Mutating a minibinder against an FHA domain protein

The target is an FHA domain-containing protein from Chloroflexota, and the sequence used here may be just one domain of it. The site spans strands and loops near the start of the chain and a helical region near its end. The binder has 81 residues and four helices.

Target sequence: MPGSFQLSVQRGQMVGECFEIEQATVIIGRDPACDFVVDDPLVSRRHAQVTKANDTFTIQDLGSTNRTFVNGVQVMTPVVLKQGDVINLGKNVTLCFEPTDGANITLLAIDKARKAAHVAEITNDAYFQDLQKMAKQIRRGKGSS

Starting binder: SEELREILREFVEIIIRYLLGRRVSLEAMREFVRVLKKNPRAKIELRRRLYRAFGEVLSEREVGRMLSRIVREFRRRLRRQ

Predicted complex (target, then binder):
Amino acid sequence: MPGSFQLSVQRGQMVGECFEIEQATVIIGRDPACDFVVDDPLVSRRHAQVTKANDTFTIQDLGSTNRTFVNGVQVMTPVVLKQGDVINLGKNVTLCFEPTDGANITLLAIDKARKAAHVAEITNDAYFQDLQKMAKQIRRGKGSS
Amino acid sequence: SEELREILREFVEIIIRYLLGRRVSLEAMREFVRVLKKNPRAKIELRRRLYRAFGEVLSEREVGRMLSRIVREFRRRLRRQ
Repeated sequence: MPGSFQLSVQRGQMVGECFEIEQATVIIGRDPACDFVVDDPLVSRRHAQVTKANDTFTIQDLGSTNRTFVNGVQVMTPVVLKQGDVINLGKNVTLCFEPTDGANITLLAIDKARKAAHVAEITNDAYFQDLQKMAKQIRRGKGSS
Repeated sequence: SEELREILREFVEIIIRYLLGRRVSLEAMREFVRVLKKNPRAKIELRRRLYRAFGEVLSEREVGRMLSRIVREFRRRLRRQ
């Protein structure tokens, strides 16, 4: 519980995505082999690294093309992260270093989605019905024939 | 590709089943997590499809938080096995 932190994407096509830092080293980059994969053309394959040691988190740039910035200052040597720090990977990707999201905010989004899914079933929403109908038919393969 | 499109359609259905409290098999959870980890563009396309489904009640940010939480929950359940 203490020292549980995450990186959250603040804008762009991955906005809202969170990566909980549960391991000593987190590689951030475009390459699918990275721990936190950020699919953006201005992000290097292996862009930055976050290191967790006890309750201390440090970020360093891994020789990225478009550099790494913390609160607008380029990371030249490893920088200790503080809660609320804004991390930029080049110009397009903005992350926030924050305590792991509590159940309330994320659970509220799930609760809204759950209610919307129930409403869609009751009102015969065509998009939801098509998704559920087609997936079941394809999955089961009509094996009785 | 056509195979990817069918997998993403299936993944939207898995999320809807999860939200409705319906059963999702461990095999489905494993494939869901594996594909999204290995295919970051697939994750982005899944987010777009979820926003089509839920965009009247969720922002794009909220869709992202929801997906991240569901992936994390699936990983936790898989580790208990």

All structures and outcomes here are computed, so a predicted interface decides each comparison and nothing is measured. Each design mutates the reference, meaning the best binder so far. Mutated residues are always the binder's, and the partners they touch are the target's.

The first design changes arginine 41 to lysine, arginine 47 to tyrosine and alanine 53 to valine, all in helix 3. Arg41 forms a salt bridge with Asp39, Arg47 lies against Met14 and hydrogen-bonds to the backbone of Gln13 and Val15, and Ala53 touches Tyr127 and Phe128. Predicted affinity improves, and this becomes the reference. Lys41 keeps the bridge, while Val53 finds no lasting partner. Tyr47 retains Met14 and the Val15 bond, and its ring may suit the greasy methionine, though credit cannot be divided among the three.

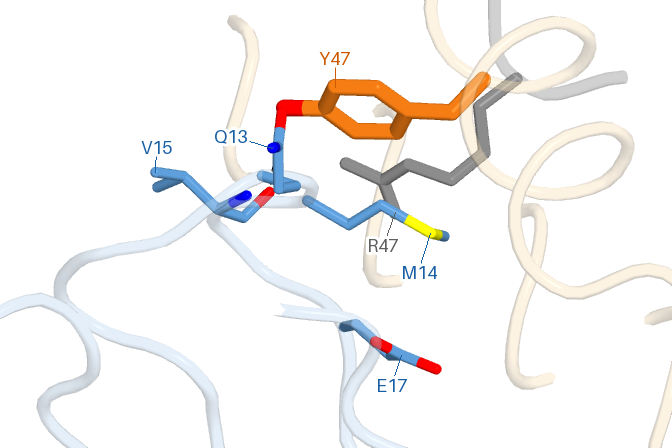
Arginine 47 to tyrosine near the target's Gln13, Met14, Val15 and Glu17, with the old side chain gray, the new one orange and target residues blue. Only one of the repeated predictions is pictured each time, with dashes for its possible hydrogen bonds; some don't hold up in repeat predictions, and the text doesn't count them.

Next come tyrosine 47 to phenylalanine, leucine 58 to tryptophan and arginine 72 to leucine. Tyr47 holds Met14 and Val15, the loop residue Leu58 touches Ala109 and Lys112, and Arg72 in helix 4 pairs with Glu20. The variant is predicted to bind less strongly than the reference. The binder moves, and Trp58 trades Ala109 for Ala113. Phe47 loses the hydrogen bond and Leu72 the salt bridge, two plausible costs.

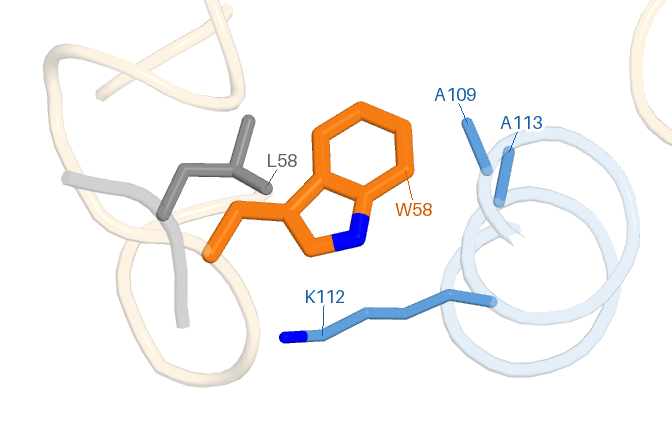
Leucine 58 to tryptophan beside the target's Ala109, Lys112 and Ala113.

Another design combines leucine 20 to phenylalanine, glutamate 60 to aspartate and serine 68 to tyrosine. Leu20 in helix 1 rests against Ala117 and His118. In helix 4, Glu60 grazes Val15 and Ser68 hydrogen-bonds to the Cys18 backbone. Modelled binding is greatly reduced. No reliable placement emerges, so crowding by the two new rings is only a guess.

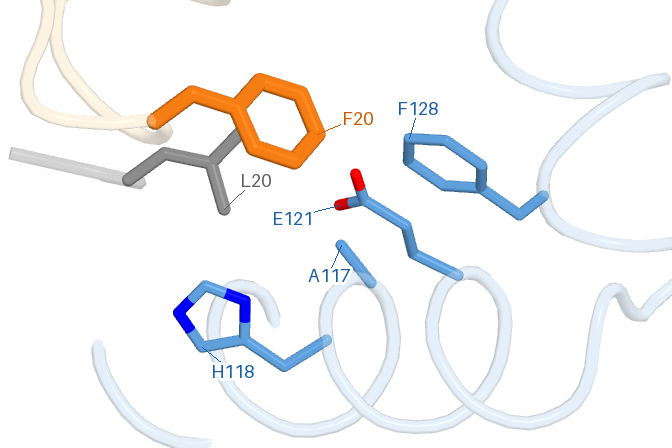
Leucine 20 to phenylalanine with the target's Ala117, His118, Glu121 and Phe128.

Now arginine 48 goes to glutamine, glutamate 60 to tyrosine and arginine 72 to glutamate. The old residues hydrogen-bond to Gln13, brush Val15 and pair with Glu20, respectively. In silico, affinity declines sharply. The binder shifts, Gln48 loses its partner and Tyr60 stays marginal. Glu72 puts a negative charge near the target's Glu22, probably replacing attraction with repulsion.

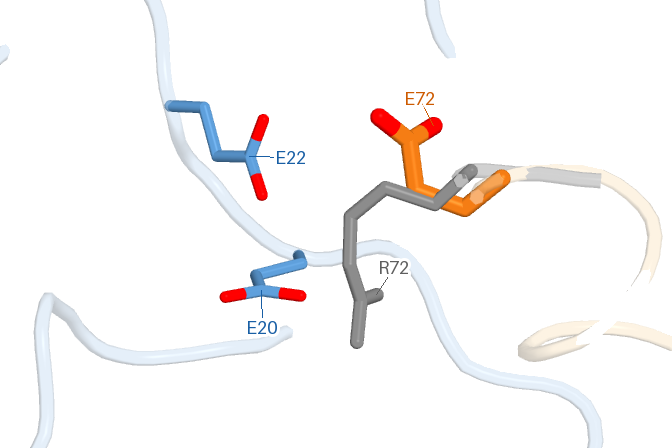
Arginine 72 to glutamate near the target's Glu20 and Glu22.

The next mutations are leucine 19 to valine, valine 57 to tyrosine and serine 68 to tyrosine. Leu19 touches Ala113 and bonds through its backbone to Arg114, Val57 skims Lys112 and Ala116, and Ser68 holds Cys18. Predicted affinity falls steeply. Val19 touches Ala113 and Arg114 without the bond, Tyr57 meets Ala116, and Tyr68 swaps its Cys18 bond for one to Glu20. The binder's Arg65 loses its backbone pairing with the target's Gly16, suggesting that extra bulk unseats helix 4.

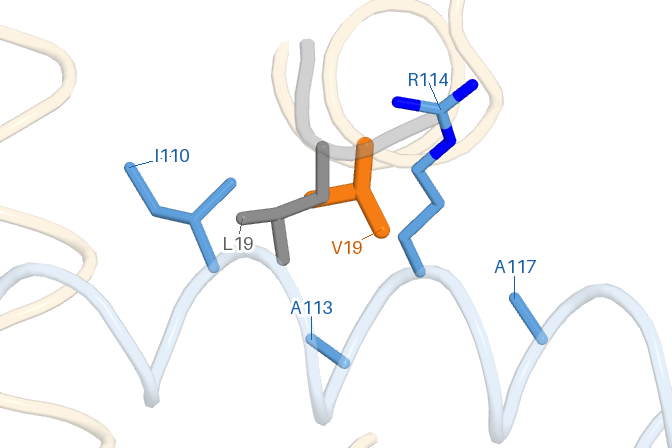
Leucine 19 to valine among the target's Ile110, Ala113, Arg114 and Ala117.

In helix 4, methionine 66 goes to phenylalanine and arginine 72 to asparagine. Met66 lightly touches Ile110 and Ala113, and Arg72 pairs with Glu20. This variant is expected to bind more weakly than the reference. Phe66 settles against Ala113, but the short, neutral Asn72 hardly reaches Glu20. The lost salt bridge may outweigh the added packing.

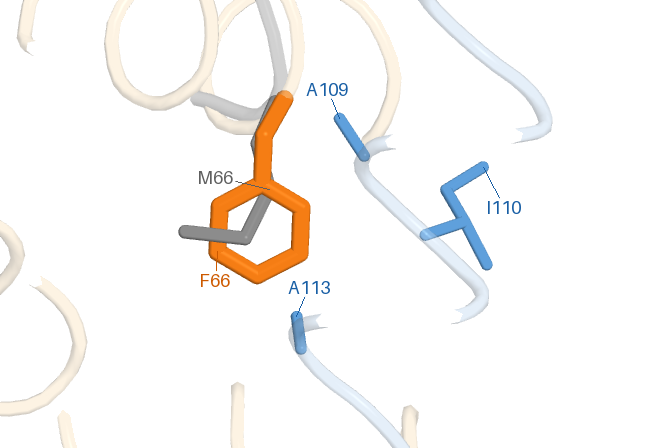
Methionine 66 to phenylalanine beside the target's Ala109, Ile110 and Ala113.

Then come isoleucine 44 to valine and arginine 69 to histidine. Ile44 in helix 3 touches Gln13, Met14 and Asp39, while Arg69 in helix 4 lies against Thr106 and Ile110. The design shows improved predicted binding and becomes the reference. Val44 gives up only Asp39, and His69 keeps both partners. Elsewhere the binder's Leu19 gains Ile110 and its Val57 bonds to Lys112, though its Arg65 loses some packing. Smaller side chains may let the binder settle closer to the target's helix.

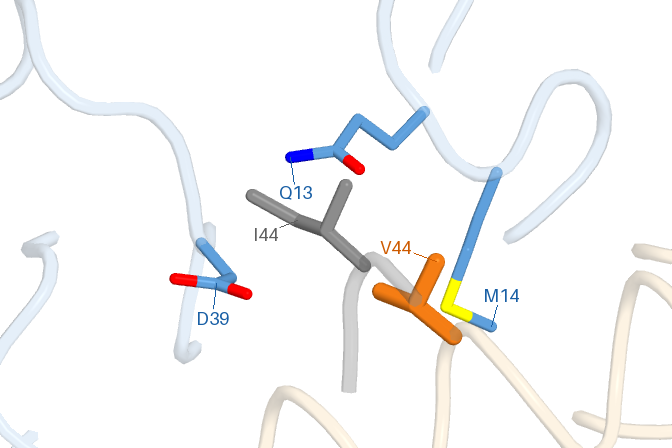
Isoleucine 44 to valine with the target's Gln13, Met14 and Asp39.

The following design changes glutamate 2 to phenylalanine, arginine 65 to tyrosine and serine 68 to lysine. Glu2 has no regular partner. Arg65 pairs with the Gly16 backbone, bridges to Glu98 and touches Ile105, and Ser68 bonds to Cys18. Computed affinity drops far below the reference. The binder moves, with Phe2 still uninvolved, Tyr65 keeping only Ile105 and Lys68 merely touching Cys18. Helix 4 loses polar links that probably help position it.

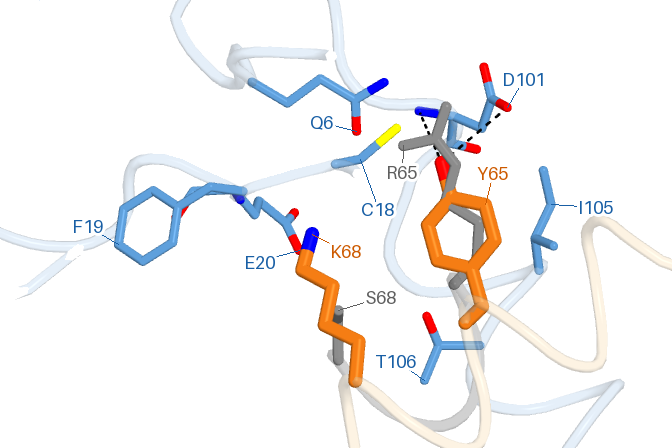
Arginine 65 to tyrosine and serine 68 to lysine near the target's Cys18, Glu20, Asp101 and Ile105.

Arginine 5 to valine, glutamate 62 to asparagine and serine 68 to isoleucine come together. Arg5 grazes Leu131, Glu62 touches Ala109 and pairs with Lys112, and Ser68 bonds to Cys18. Predicted affinity is much reduced. Val5 loses contact, Asn62 keeps only Ala109, and Ile68 meets Met14 and Glu17 as the binder shifts. The binder's Lys37 also lets go of Pro32 and Cys34. Both the missing charge and the bulkier Ile68 could contribute.

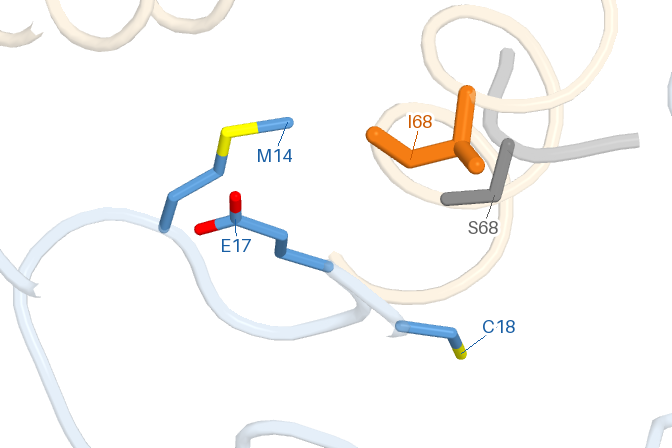
Serine 68 to isoleucine beside the target's Met14, Glu17 and Cys18.

Next are phenylalanine 54 to tyrosine and isoleucine 70 to valine. Phe54 in helix 3 covers Ala113, Ala116 and Ala120, while Ile70 has no consistent partner. The variant is predicted to bind about as strongly as the reference, which stays. Tyr54 still covers Ala113 and Ala116, and Val70 remains uninvolved. This alanine patch appears to accept either ring.

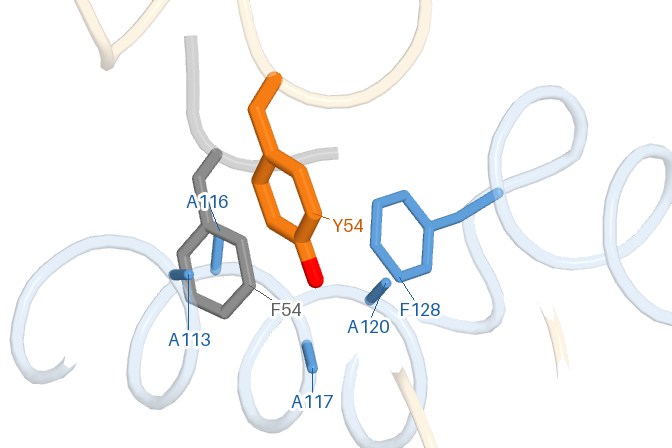
Phenylalanine 54 to tyrosine with the target's Ala113, Ala116, Ala117, Ala120 and Phe128.

Helix 4 now takes arginine 65 to histidine, serine 68 to lysine and arginine 72 to lysine. Arg65 holds Gly16, Glu98 and Ile105, Ser68 bonds to Cys18, and Arg72 pairs with Glu20 and Glu22. The model shows greatly reduced binding. His65 gives up Gly16 and Glu98 and bonds to Asp101, Lys68 keeps the Cys18 bond and adds a bridge to Glu20, and Lys72 keeps both bridges. Yet the binder shifts and its Lys37 detaches. Since the Cys18 bond survives, serine's small size may matter as much as its hydroxyl.

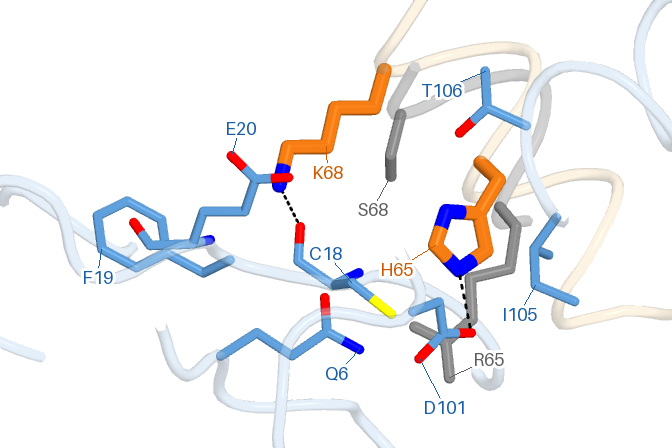
Arginine 65 to histidine and serine 68 to lysine near the target's Cys18, Glu20, Asp101 and Ile105.

Another set is lysine 43 to histidine, glutamate 60 to arginine and glutamate 62 to arginine. Lys43 touches Met14 and pairs with Glu17, Glu60 brushes Val15, and Glu62 pairs with Lys112. In silico, affinity declines steeply. The model cannot place the binder with confidence. Plausibly both salt bridges are lost, and Arg62 would bring a positive charge toward the target's lysine.

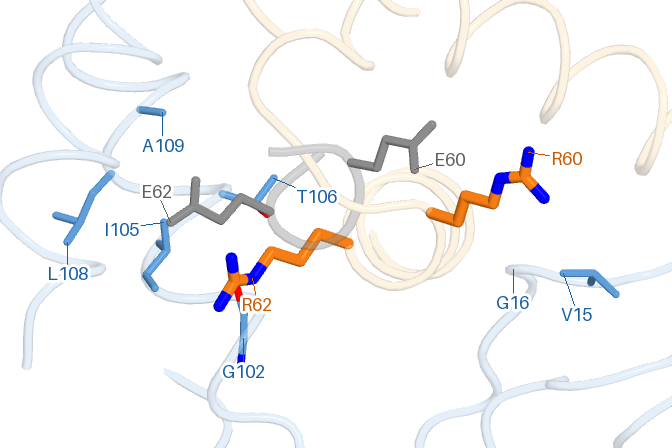
Glutamate 62 to arginine and glutamate 60 to arginine near the target's Val15, Gly16, Ile105 and Ala109.

In helix 1, isoleucine 16 goes to lysine and leucine 19 to glutamate. Ile16 touches Ala120 and Glu121, and Leu19 lies against Ile110, Ala113 and Arg114. Predicted affinity is far lower. The binder moves, leaving Lys16 just grazing Gln132 and Glu19 just grazing Arg114, and its Leu20 and Arg22 lose their partners too. Burying charges is costly, which probably drives this helix from its seat.

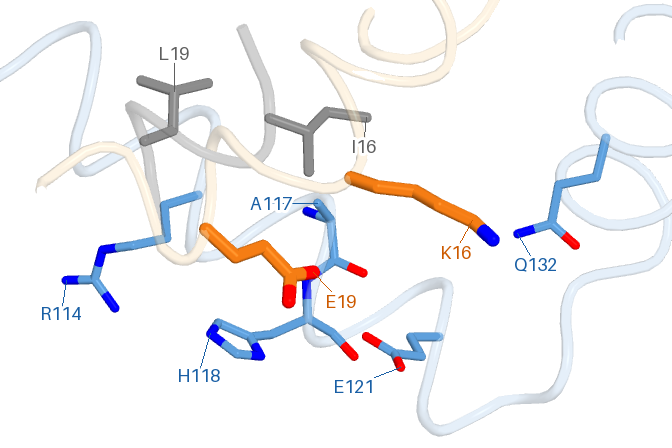
Leucine 19 to glutamate and isoleucine 16 to lysine near the target's Arg114, Ala117, Glu121 and Gln132, with the old binder laid onto the new pose.

Then come leucine 19 to isoleucine, glutamate 60 to lysine and leucine 67 to phenylalanine. Leu19 touches Ile110, Ala113 and Arg114, while Glu60 and Leu67 only skim Val15 and Met14, respectively. The variant is predicted to bind more strongly and becomes the reference. Ile19 drops Ile110 but keeps the others, including the backbone bond to Arg114. Lys60 now rests on Val15 and Phe67 on Met14. Fuller cover of this hydrophobic loop may help, though no mutation is tested alone.

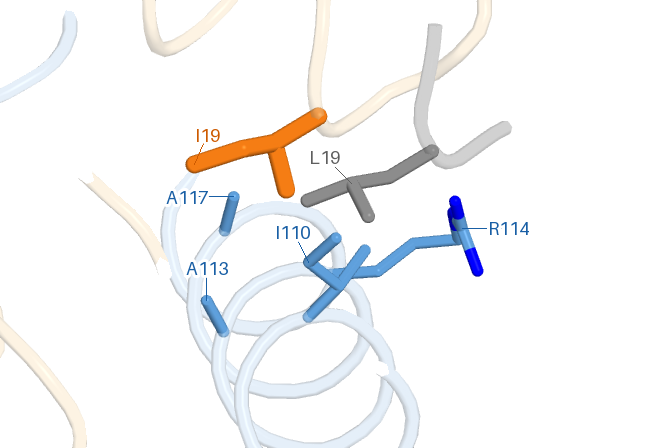
Leucine 19 to isoleucine among the target's Ile110, Ala113, Arg114 and Ala117.

The next design has leucine 20 to alanine, proline 40 to phenylalanine and phenylalanine 54 to alanine. Leu20 touches Ala117 and His118, Pro40 sits against Pro32, Val37 and Asp39, and Phe54 covers Ala113. Modelled binding is much weaker. Neither alanine holds on to the target, Phe40 loses Pro32, and the binder's Lys37 loses its bonds. The target's small alanines probably need larger side chains to reach them.

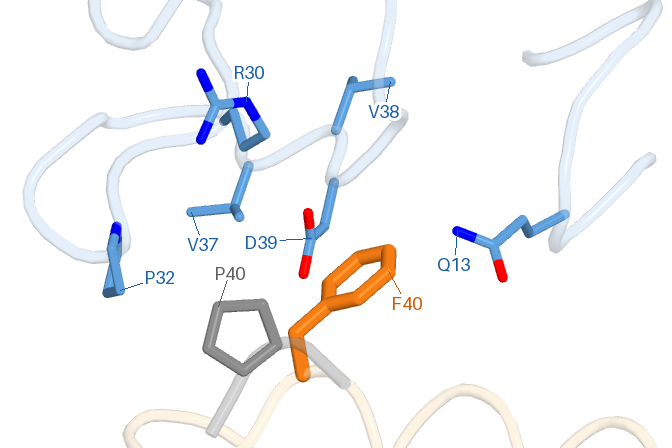
Proline 40 to phenylalanine near the target's Arg30, Pro32, Val37 and Asp39.

Now glutamate 13 goes to leucine, lysine 37 to proline and arginine 61 to alanine. Glu13 brushes Leu131 and Ala135, Lys37 in helix 2 bonds to the backbone of Pro32 and Cys34, and Arg61 touches Gly16. Computed affinity declines. Leu13 sits more firmly on both partners, but Pro37 and Ala61 make only faint contact. Proline cannot donate hydrogen bonds, a likely part of the cost.

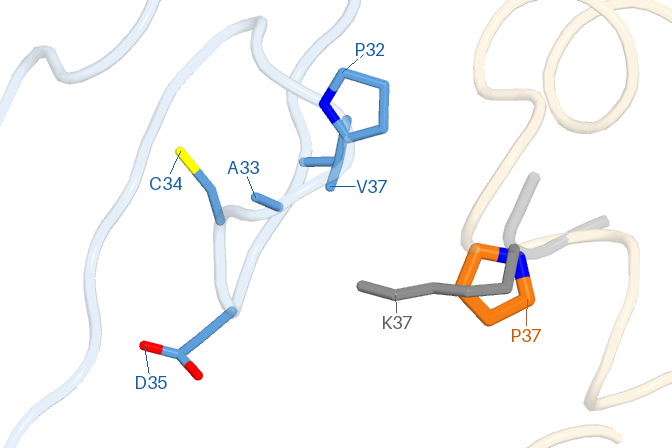
Lysine 37 to proline beside the target's Pro32, Ala33, Cys34 and Asp35.

Glutamate 13 to tryptophan, valine 53 to tyrosine and methionine 66 to tryptophan follow. Glu13 skims Leu131 and Ala135, Val53 touches Tyr127, and Met66 meets Ile110 and Ala113. Predicted affinity is reduced. Trp13 reaches Phe128, Gln132 and Ala135, Tyr53 adds Leu131, and Trp66 keeps both partners. These broader contacts do not explain the decline.

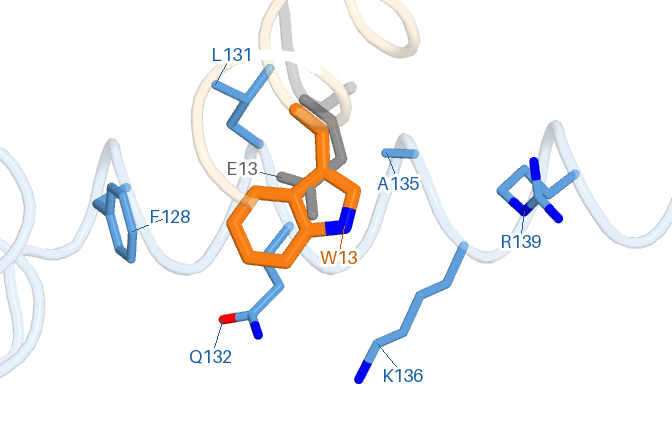
Glutamate 13 to tryptophan with the target's Phe128, Leu131, Gln132 and Ala135.

Another design changes leucine 20 to isoleucine, lysine 37 to glutamine and leucine 58 to proline. Leu20 touches Ala117 and His118, Lys37 bonds to Pro32 and Cys34, and Leu58 meets Ala109 and Lys112. The variant is expected to bind far less strongly than the reference. No trustworthy complex emerges to show why, although proline could reshape the binder's loop.

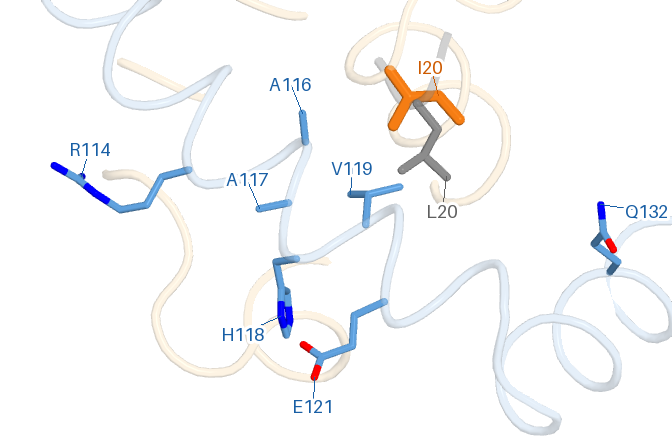
Leucine 20 to isoleucine near the target's Arg114, Ala117, His118 and Glu121.

The best design overall carries Ile19, Lys41, Val44, Tyr47, Val53, Lys60, Phe67 and His69. Its modelled interface is confident, and its predicted binding is far better than the starting binder's.

Final binder: SEELREILREFVEIIIRYILGRRVSLEAMREFVRVLKKNPKAKVELYRRLYRVFGEVLSKREVGRMFSHIVREFRRRLRRQ

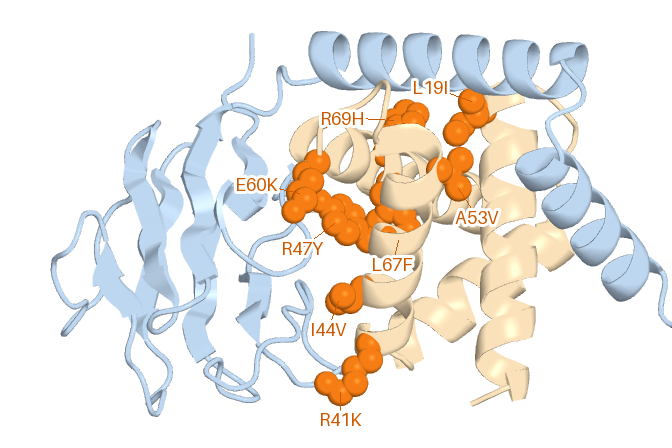
The final complex, with the target pale blue, the binder pale orange and side chains that differ from the start as orange spheres.

Because the mutations come in groups, the lessons for single positions are inferences. Against the target's helices, the predictions favor hydrophobic binder residues: Ile16, isoleucine or leucine at 19, Leu20, Leu58, Met66, and phenylalanine or tyrosine at 54. Around the target's Met14 and Val15, they favor the binder's Val44, Tyr47 and Phe67, with tyrosine adding a backbone hydrogen bond.

They also favor matched charges, with the binder's Lys41, Lys43, Arg65 and Arg72 facing the target's Asp39, Glu17, Glu98 and Glu20, and the binder's Glu62 facing Lys112. The binder's Lys37 and small Ser68 hold the target's backbone, and every design replacing Ser68 or Leu20 fares far worse in the model. The predictions argue against charges at binder positions 16 and 19, reversed charges at 62 or 72, bulk at 68, and large rings that simply add contact.